# Variants of a minibinder against a GntR C-terminal domain-containing protein

The target was a GntR C-terminal domain-containing protein.

Target sequence: MFNEQVRAILGARALLDDNDPRIESKWEELTEILSRDENLTLGFIQVCTKTELMFLSEVFEEIAYNLQSKRYIELLYSLDKRYPDLDLKRHIEVAESYMD

Starting binder sequence: MRSEEELREEALRRVREMPHQDRIAISSQLKRIVKKKAGEEAVKLLKTFIPGKGKPSEIEYFREILEEAGVDEEDIELYLAFLEYVIEEKAKFQ

Backbone model:
């Protein structure tokens, strides 16, 4: 249920042109749903696809700000090691800077 | 020595040609710098640019903030070119 809702939003984001202003509404939806519960968010990120992770990187800092979760940041760094070609480190560093 | 105009034109070309994920990284870094140097109200103004509602005259407001943050001139022009790019591209979806 939760994971299927997140995947639906990511699927909708994936269909939009990168310059489509409707992307902002998808970012807001992703941020809201992934800021609800730390454990649900970590659970999704652990099983999301590489493509889903790429799109999630667009909102890493917003989720970091809302959750204030060191576990979330640690998980993101582990995924950067798993998928070095996504170049996630630059996005994770910004997200980490939003940690109080 | 290149003029500010020449640096901005080159920066805009770079922003248009870079991958989307690079532009996202530029946006995130710009928000971080502005938050650190000028606080949350300046970040709120910056966020009006994301949906393409920023005004060209407002772009130069951020120049002073970036200078105070110690950002070199070439990178300043890259950040300002990014804001100009967002205004131009979002306008196409009307």

All structures and effects described here were predicted by a model rather than measured, and real binding may differ.

## F93N

F93, in helix 5 of the binder, lay against target residues D17, N19, D20 and P21. With asparagine in its place, the variant ranked far worse than the starting design, which remained the reference. The model could no longer place the binder reliably. A broad aromatic ring probably covered this loop and the start of the adjoining helix in a way that a small amide could not.

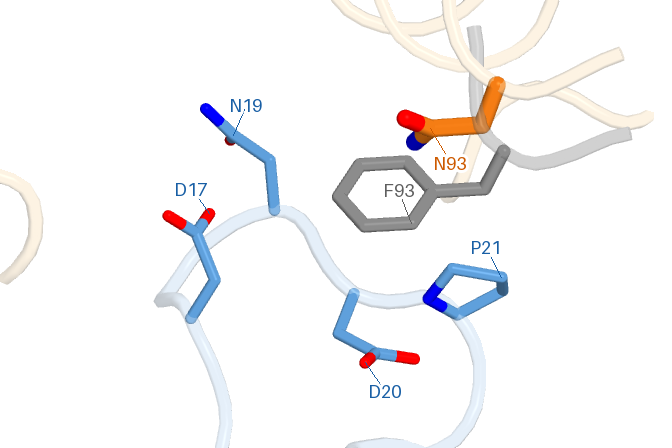
F93N, with the old side chain in gray, the new one in orange and target residues D17, N19, D20 and P21 in blue. These views use one predicted model apiece and draw its polar contacts as dashes; some don't hold up in repeat predictions, and the text doesn't count them.

## I24N

Asparagine was next tried in helix 2, where binder I24 nestled among target W27, E58 and H91. Predicted affinity was much lower, and the mutation was dropped. No dependable binding geometry emerged. The likely cost was the loss of a nonpolar partner for the target's rings, together with the burial of an amide that prefers water.

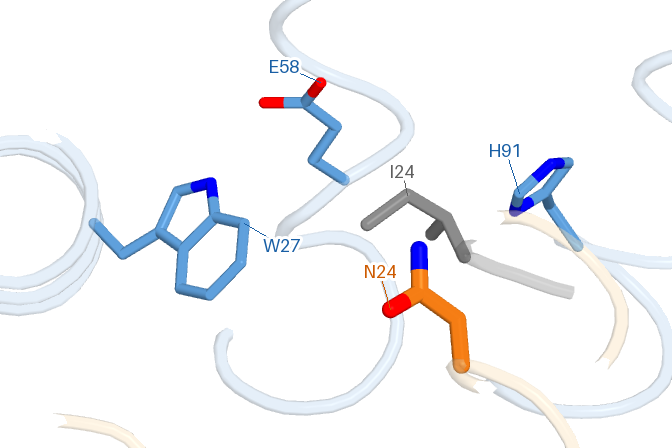
I24N beside target W27, E58 and H91.

## K35R

Binder K35, farther along helix 2, only grazed target Y65. Changing it to arginine was expected to enhance affinity greatly, and this variant became the reference.

R35 rested against target Y65, plausibly because a flat guanidinium group suits an aromatic ring. Elsewhere, binder E40 gained a hydrogen bond to the same tyrosine, binder K31 packed against target E61, and binder K90 formed a hydrogen bond to the backbone of target N19. Since the charge was unchanged, the benefit probably came from shape and reach.

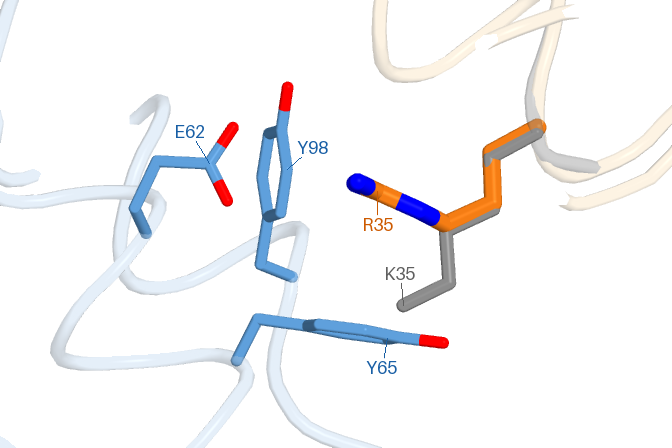
K35R with target E62, Y65 and Y98.

## P51A

In helix 3, binder P51 touched target E24 and was mutated to alanine. Computed binding went up, so the mutation was carried forward. A51 touched the same glutamate, while the recently gained contacts of binder K31 and K90 disappeared, as did one between binder I50 and target W27. The contacts therefore did not explain the gain. Alanine may simply have suited the helix better than proline.

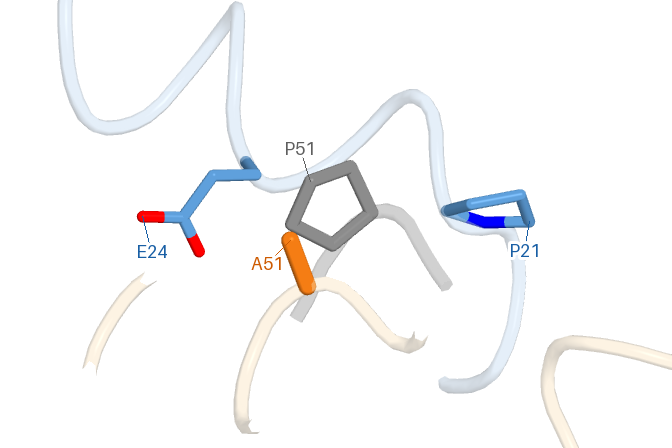
P51A near target P21 and E24.

## K31Y

Tyrosine replaced binder K31, a helix 2 residue that formed salt bridges with target E61 and E62. The calculation strongly disfavored the change, and lysine stayed. The binder's position on the target became uncertain. A neutral ring presumably left the adjacent carboxylates without their countercharge, and its bulk may have added to the penalty.

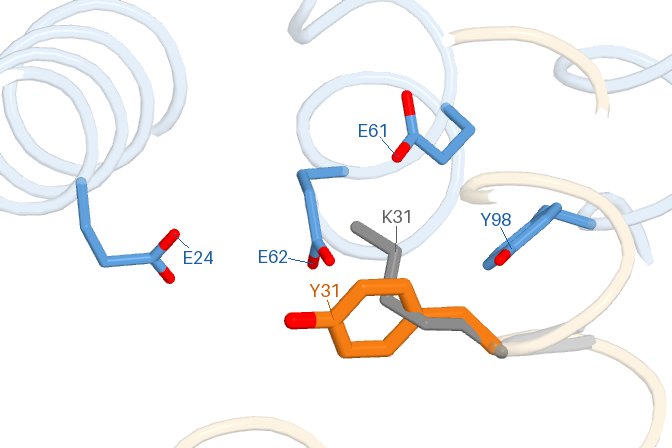
K31Y among target E24, E61, E62 and Y98.

## K47F

Binder K47 reached from helix 3 to make a salt bridge with target E62. When it became phenylalanine, computed binding went down sharply, and the reference was unchanged. The predicted complex was too uncertain for its contacts to be read. A flexible, positive side chain seemed a much better match for this acidic surface than a hydrophobic ring.

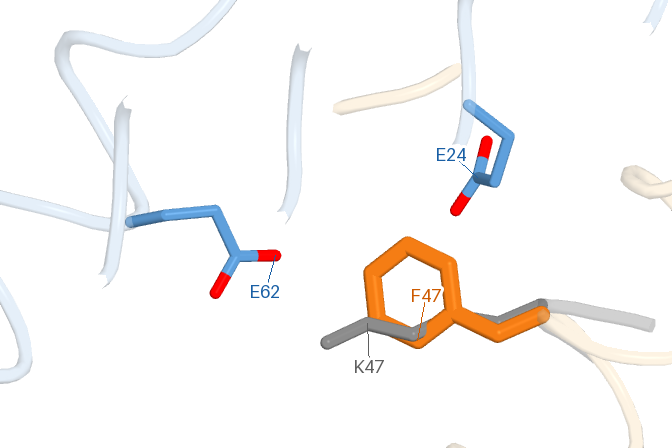
K47F with target E24 and E62.

## A25L

The methyl group of binder A25, in helix 2, met target R90. Enlarging the residue to leucine gave a variant that ranked better and took over as the reference. L25 contacted both R90 and H91 of the target, and binder Q21 exchanged its hydrogen bond to H91 for a packing contact. Leucine probably filled space that alanine had left open along these side chains.

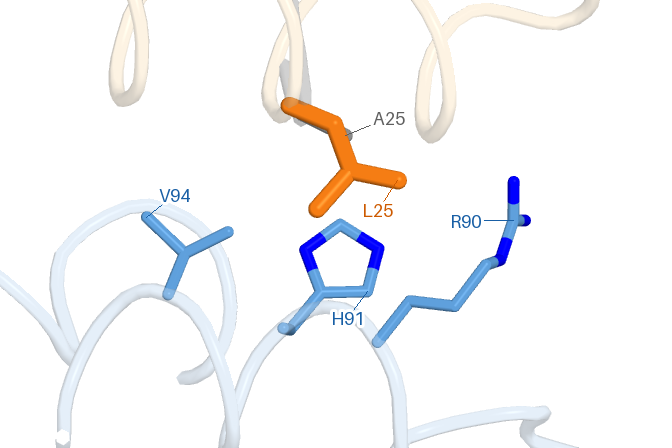
A25L beside target R90, H91 and V94.

## S28I

Binder S28, in helix 2, touched and hydrogen-bonded to target E61, while its backbone bonded to target Y98. Isoleucine here was expected to reduce affinity greatly and was not kept.

I28 lay against target E61 and V94 and retained the backbone bond, but had no hydroxyl to offer the glutamate. Binder I24 also lost contact with target H91, and binder R32 lost its hydrogen bond to the backbone of target S97. This suggested crowding by the branched side chain as well as a missing polar interaction.

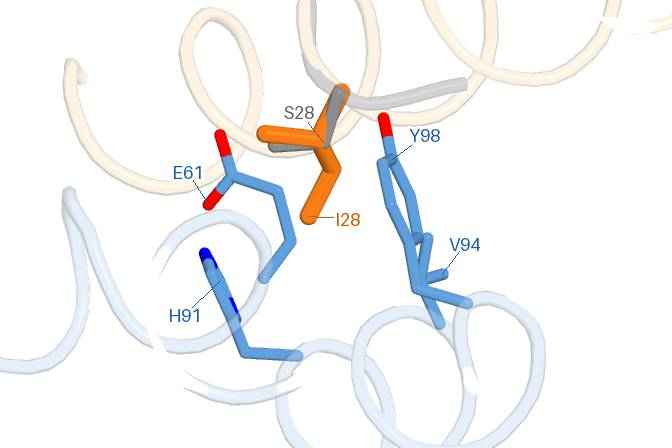
S28I among target E61, H91, V94 and Y98.

## K90R

In helix 5, binder K90 lay along target N19 and P21. The arginine variant ranked about the same as the reference, so lysine was retained. Arginine touched the same target residues, and its guanidinium group apparently added little at this site.

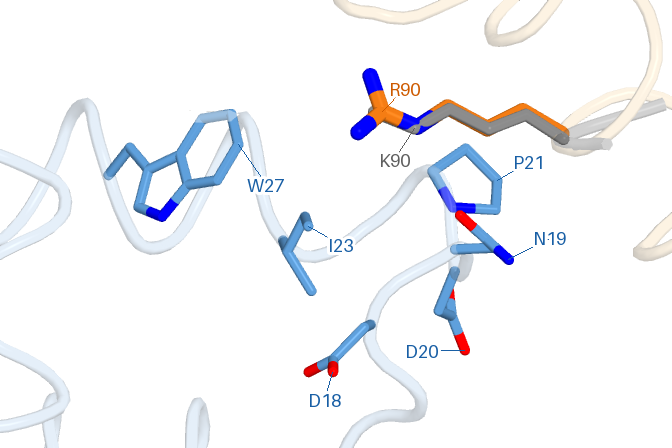
K90R near target N19, P21, I23 and W27.

## H20T

Binder H20, early in helix 2, contacted target D18 and hydrogen-bonded to target E58. With threonine substituted, predicted affinity was far lower, and histidine stayed. T20 still touched D18 and now hydrogen-bonded to it, but the link to E58 was gone. Binder E40 also stopped packing against target Y65. Threonine was probably too short to span the target's loop and helix as the imidazole had.

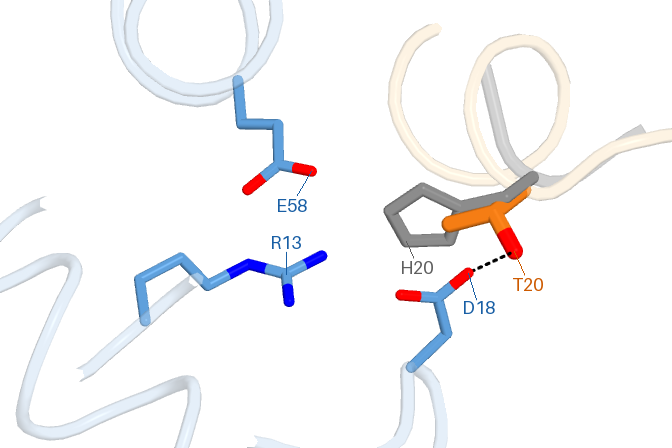
H20T with target R13, D18 and E58.

## Q21R and L25A

This variant changed two helix 2 residues: binder Q21, which touched target H91, became arginine, and binder L25, which touched target R90 and H91, reverted to alanine. The pair was disfavored by the calculation, and neither mutation was adopted.

R21 contacted target D87 and H91, forming hydrogen bonds with H91 and with the target backbone at L86 and D87. A25 reached only target R90, and binder I24 parted from H91. The new bonds evidently did not make up for the losses. Removing the favorable leucine could have accounted for the decline, so the effect of arginine alone remained unclear.

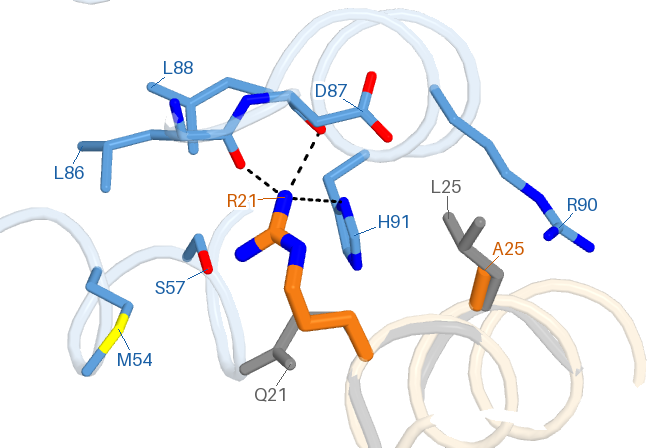
Q21R and L25A with target L86, D87, R90 and H91.

## L25Y

Binder L25, seated against target R90 and H91, was next changed to tyrosine. The variant ranked worse, leaving leucine in place. Y25 contacted target R90 and V94 but not H91. Binder Q21 also lost its packing with H91, and binder S28 lost its packing with target E61 and its backbone bond to target Y98. New contacts joined binder S28 to V94 and binder R35 to Y98. The larger ring may thus have nudged helix 2 into a less suitable position.

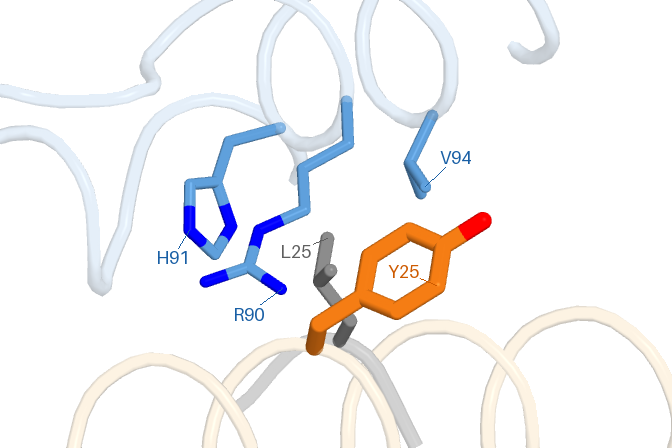
L25Y beside target R90, H91 and V94.

## K90F

Phenylalanine took the place of binder K90, which had contacted target N19 and P21. Computed binding went down, and the mutation was set aside. F90 kept only the contact with P21, although binder Q21 regained a hydrogen bond to target H91. A rigid ring probably fitted beside this polar loop less well than flexible lysine or arginine.

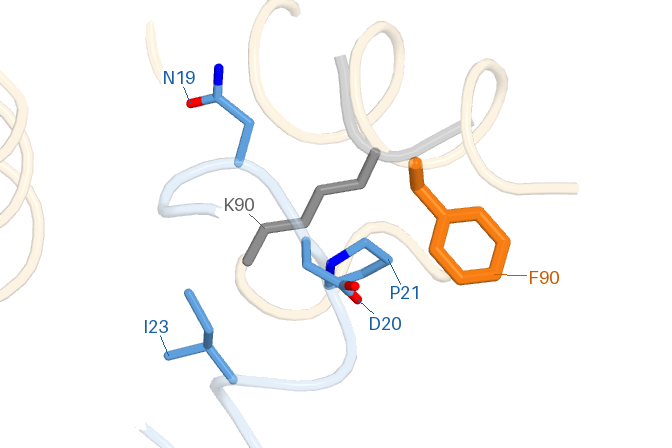
K90F near target N19, D20, P21 and I23.

## S28L

Leucine was substituted for binder S28, the hydrogen-bonding partner of target E61 and, through its backbone, of target Y98. Predicted affinity was much lower, and serine was retained. L28 still touched E61, but both hydrogen bonds vanished, along with the bonds and packing between binder R32 and target S97. Taken with the isoleucine variant, this implied that the helix passed too close to the target here for a bulky nonpolar residue.

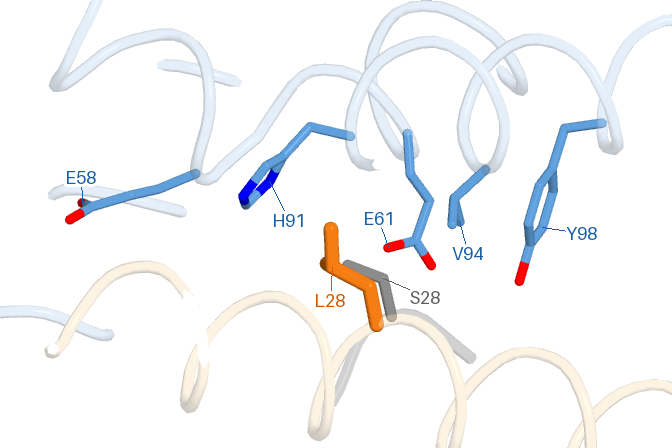
S28L among target E58, E61, H91, V94 and Y98.

## I24A and F93E

Binder I24, in contact with target W27, E58 and H91, was shortened to alanine, while binder F93, which covered target D17, N19, D20 and P21, became glutamate. Together the mutations were strongly disfavored by the calculation and were discarded. The model found no trustworthy arrangement of the complex. Alanine may have left a cavity, and glutamate may have been repelled by the aspartates, but their contributions could not be separated.

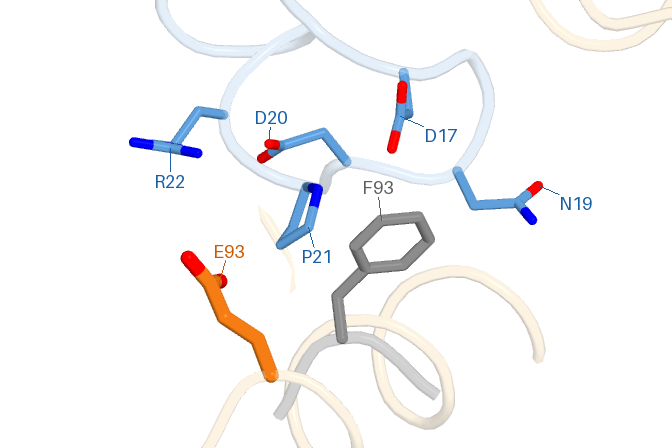
F93E with target D17, N19, D20, P21 and R22.

## K90W

Binder K90, still alongside target N19 and P21, was mutated to tryptophan. This was expected to reduce affinity, and the reference stood. Like phenylalanine, W90 touched P21 but not N19, supporting the inference that large aromatic groups suited this position poorly.

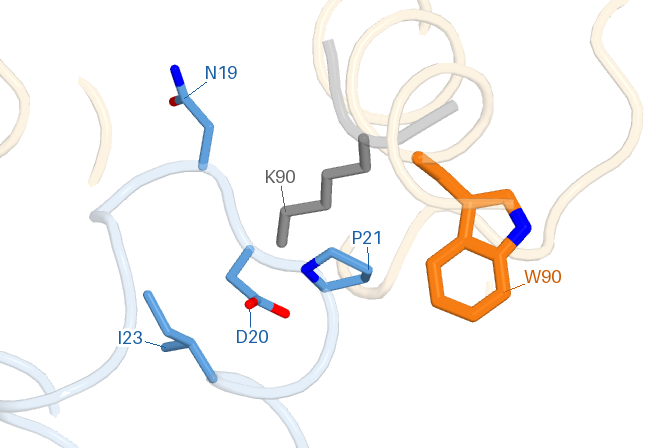
K90W near target N19, D20, P21 and I23.

## S27Y and K90A

Binder S27, in helix 2, had no consistent contact with the target and was changed to tyrosine. In the same variant, binder K90, next to target N19 and P21, was trimmed to alanine. Predicted affinity was higher, and both mutations entered the reference.

Binder Y27 settled against target W27, whereas A90 only brushed target P21. Binder Q21 gained a hydrogen bond to target H91, and binder K31 packed against target E61 and E62. Binder I24 and E40 lost their packing with target H91 and Y65, respectively, and binder S28 lost its hydrogen bond to E61, hinting that serine's small size mattered more than that bond. The new aromatic pairing was a plausible source of the gain, but neither mutation was tested alone.

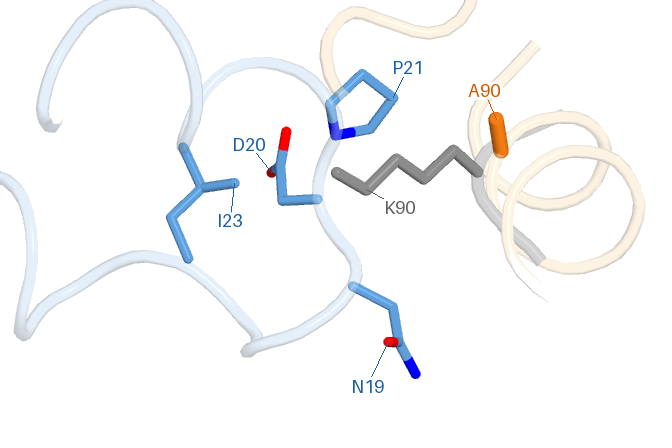
K90A near target N19, D20, P21 and I23.

## The best-ranked design

The best design carried A25L, S27Y, K35R, P51A and K90A. It ranked far better than the starting binder, and its interface was predicted with confidence.

Final binder sequence: MRSEEELREEALRRVREMPHQDRILIYSQLKRIVRKKAGEEAVKLLKTFIAGKGKPSEIEYFREILEEAGVDEEDIELYLAFLEYVIEEAAKFQ

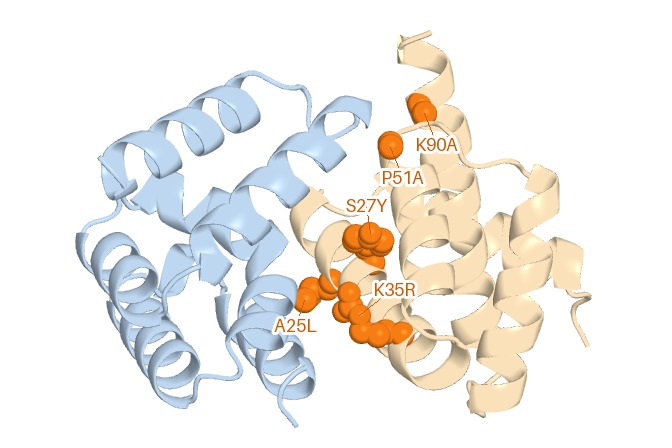
The final complex, with the target in pale blue, the binder in pale orange and the side chains that differ from the start as orange spheres.

## What the predictions favored for this target

Binder helix 2 carried most of the interface. The predictions favored nonpolar side chains of moderate size at binder positions 24 and 25: isoleucine against target W27 and E58, and leucine against target R90 and H91. They also favored histidine at position 20, within reach of target E58, and a small serine at position 28. In helix 5, phenylalanine was preferred at position 93, over the target's D17 to P21 segment.

The target's acidic surface was best matched by positive residues. Binder K31 paired with target E61 and E62, and binder K47 with target E62 or, in the final design, E28. Arginine at binder position 35 combined a salt bridge to E62 with packing against target Y65. Tyrosine at position 27 and alanine at position 90 were favored as a pair.

On these predictions, the binder changes to avoid were aromatic rings at positions 25, 31, 47 and 90, bulky aliphatic residues at 28, a short side chain such as threonine at 20, and polar replacements for the hydrophobic residues at 24 and 93.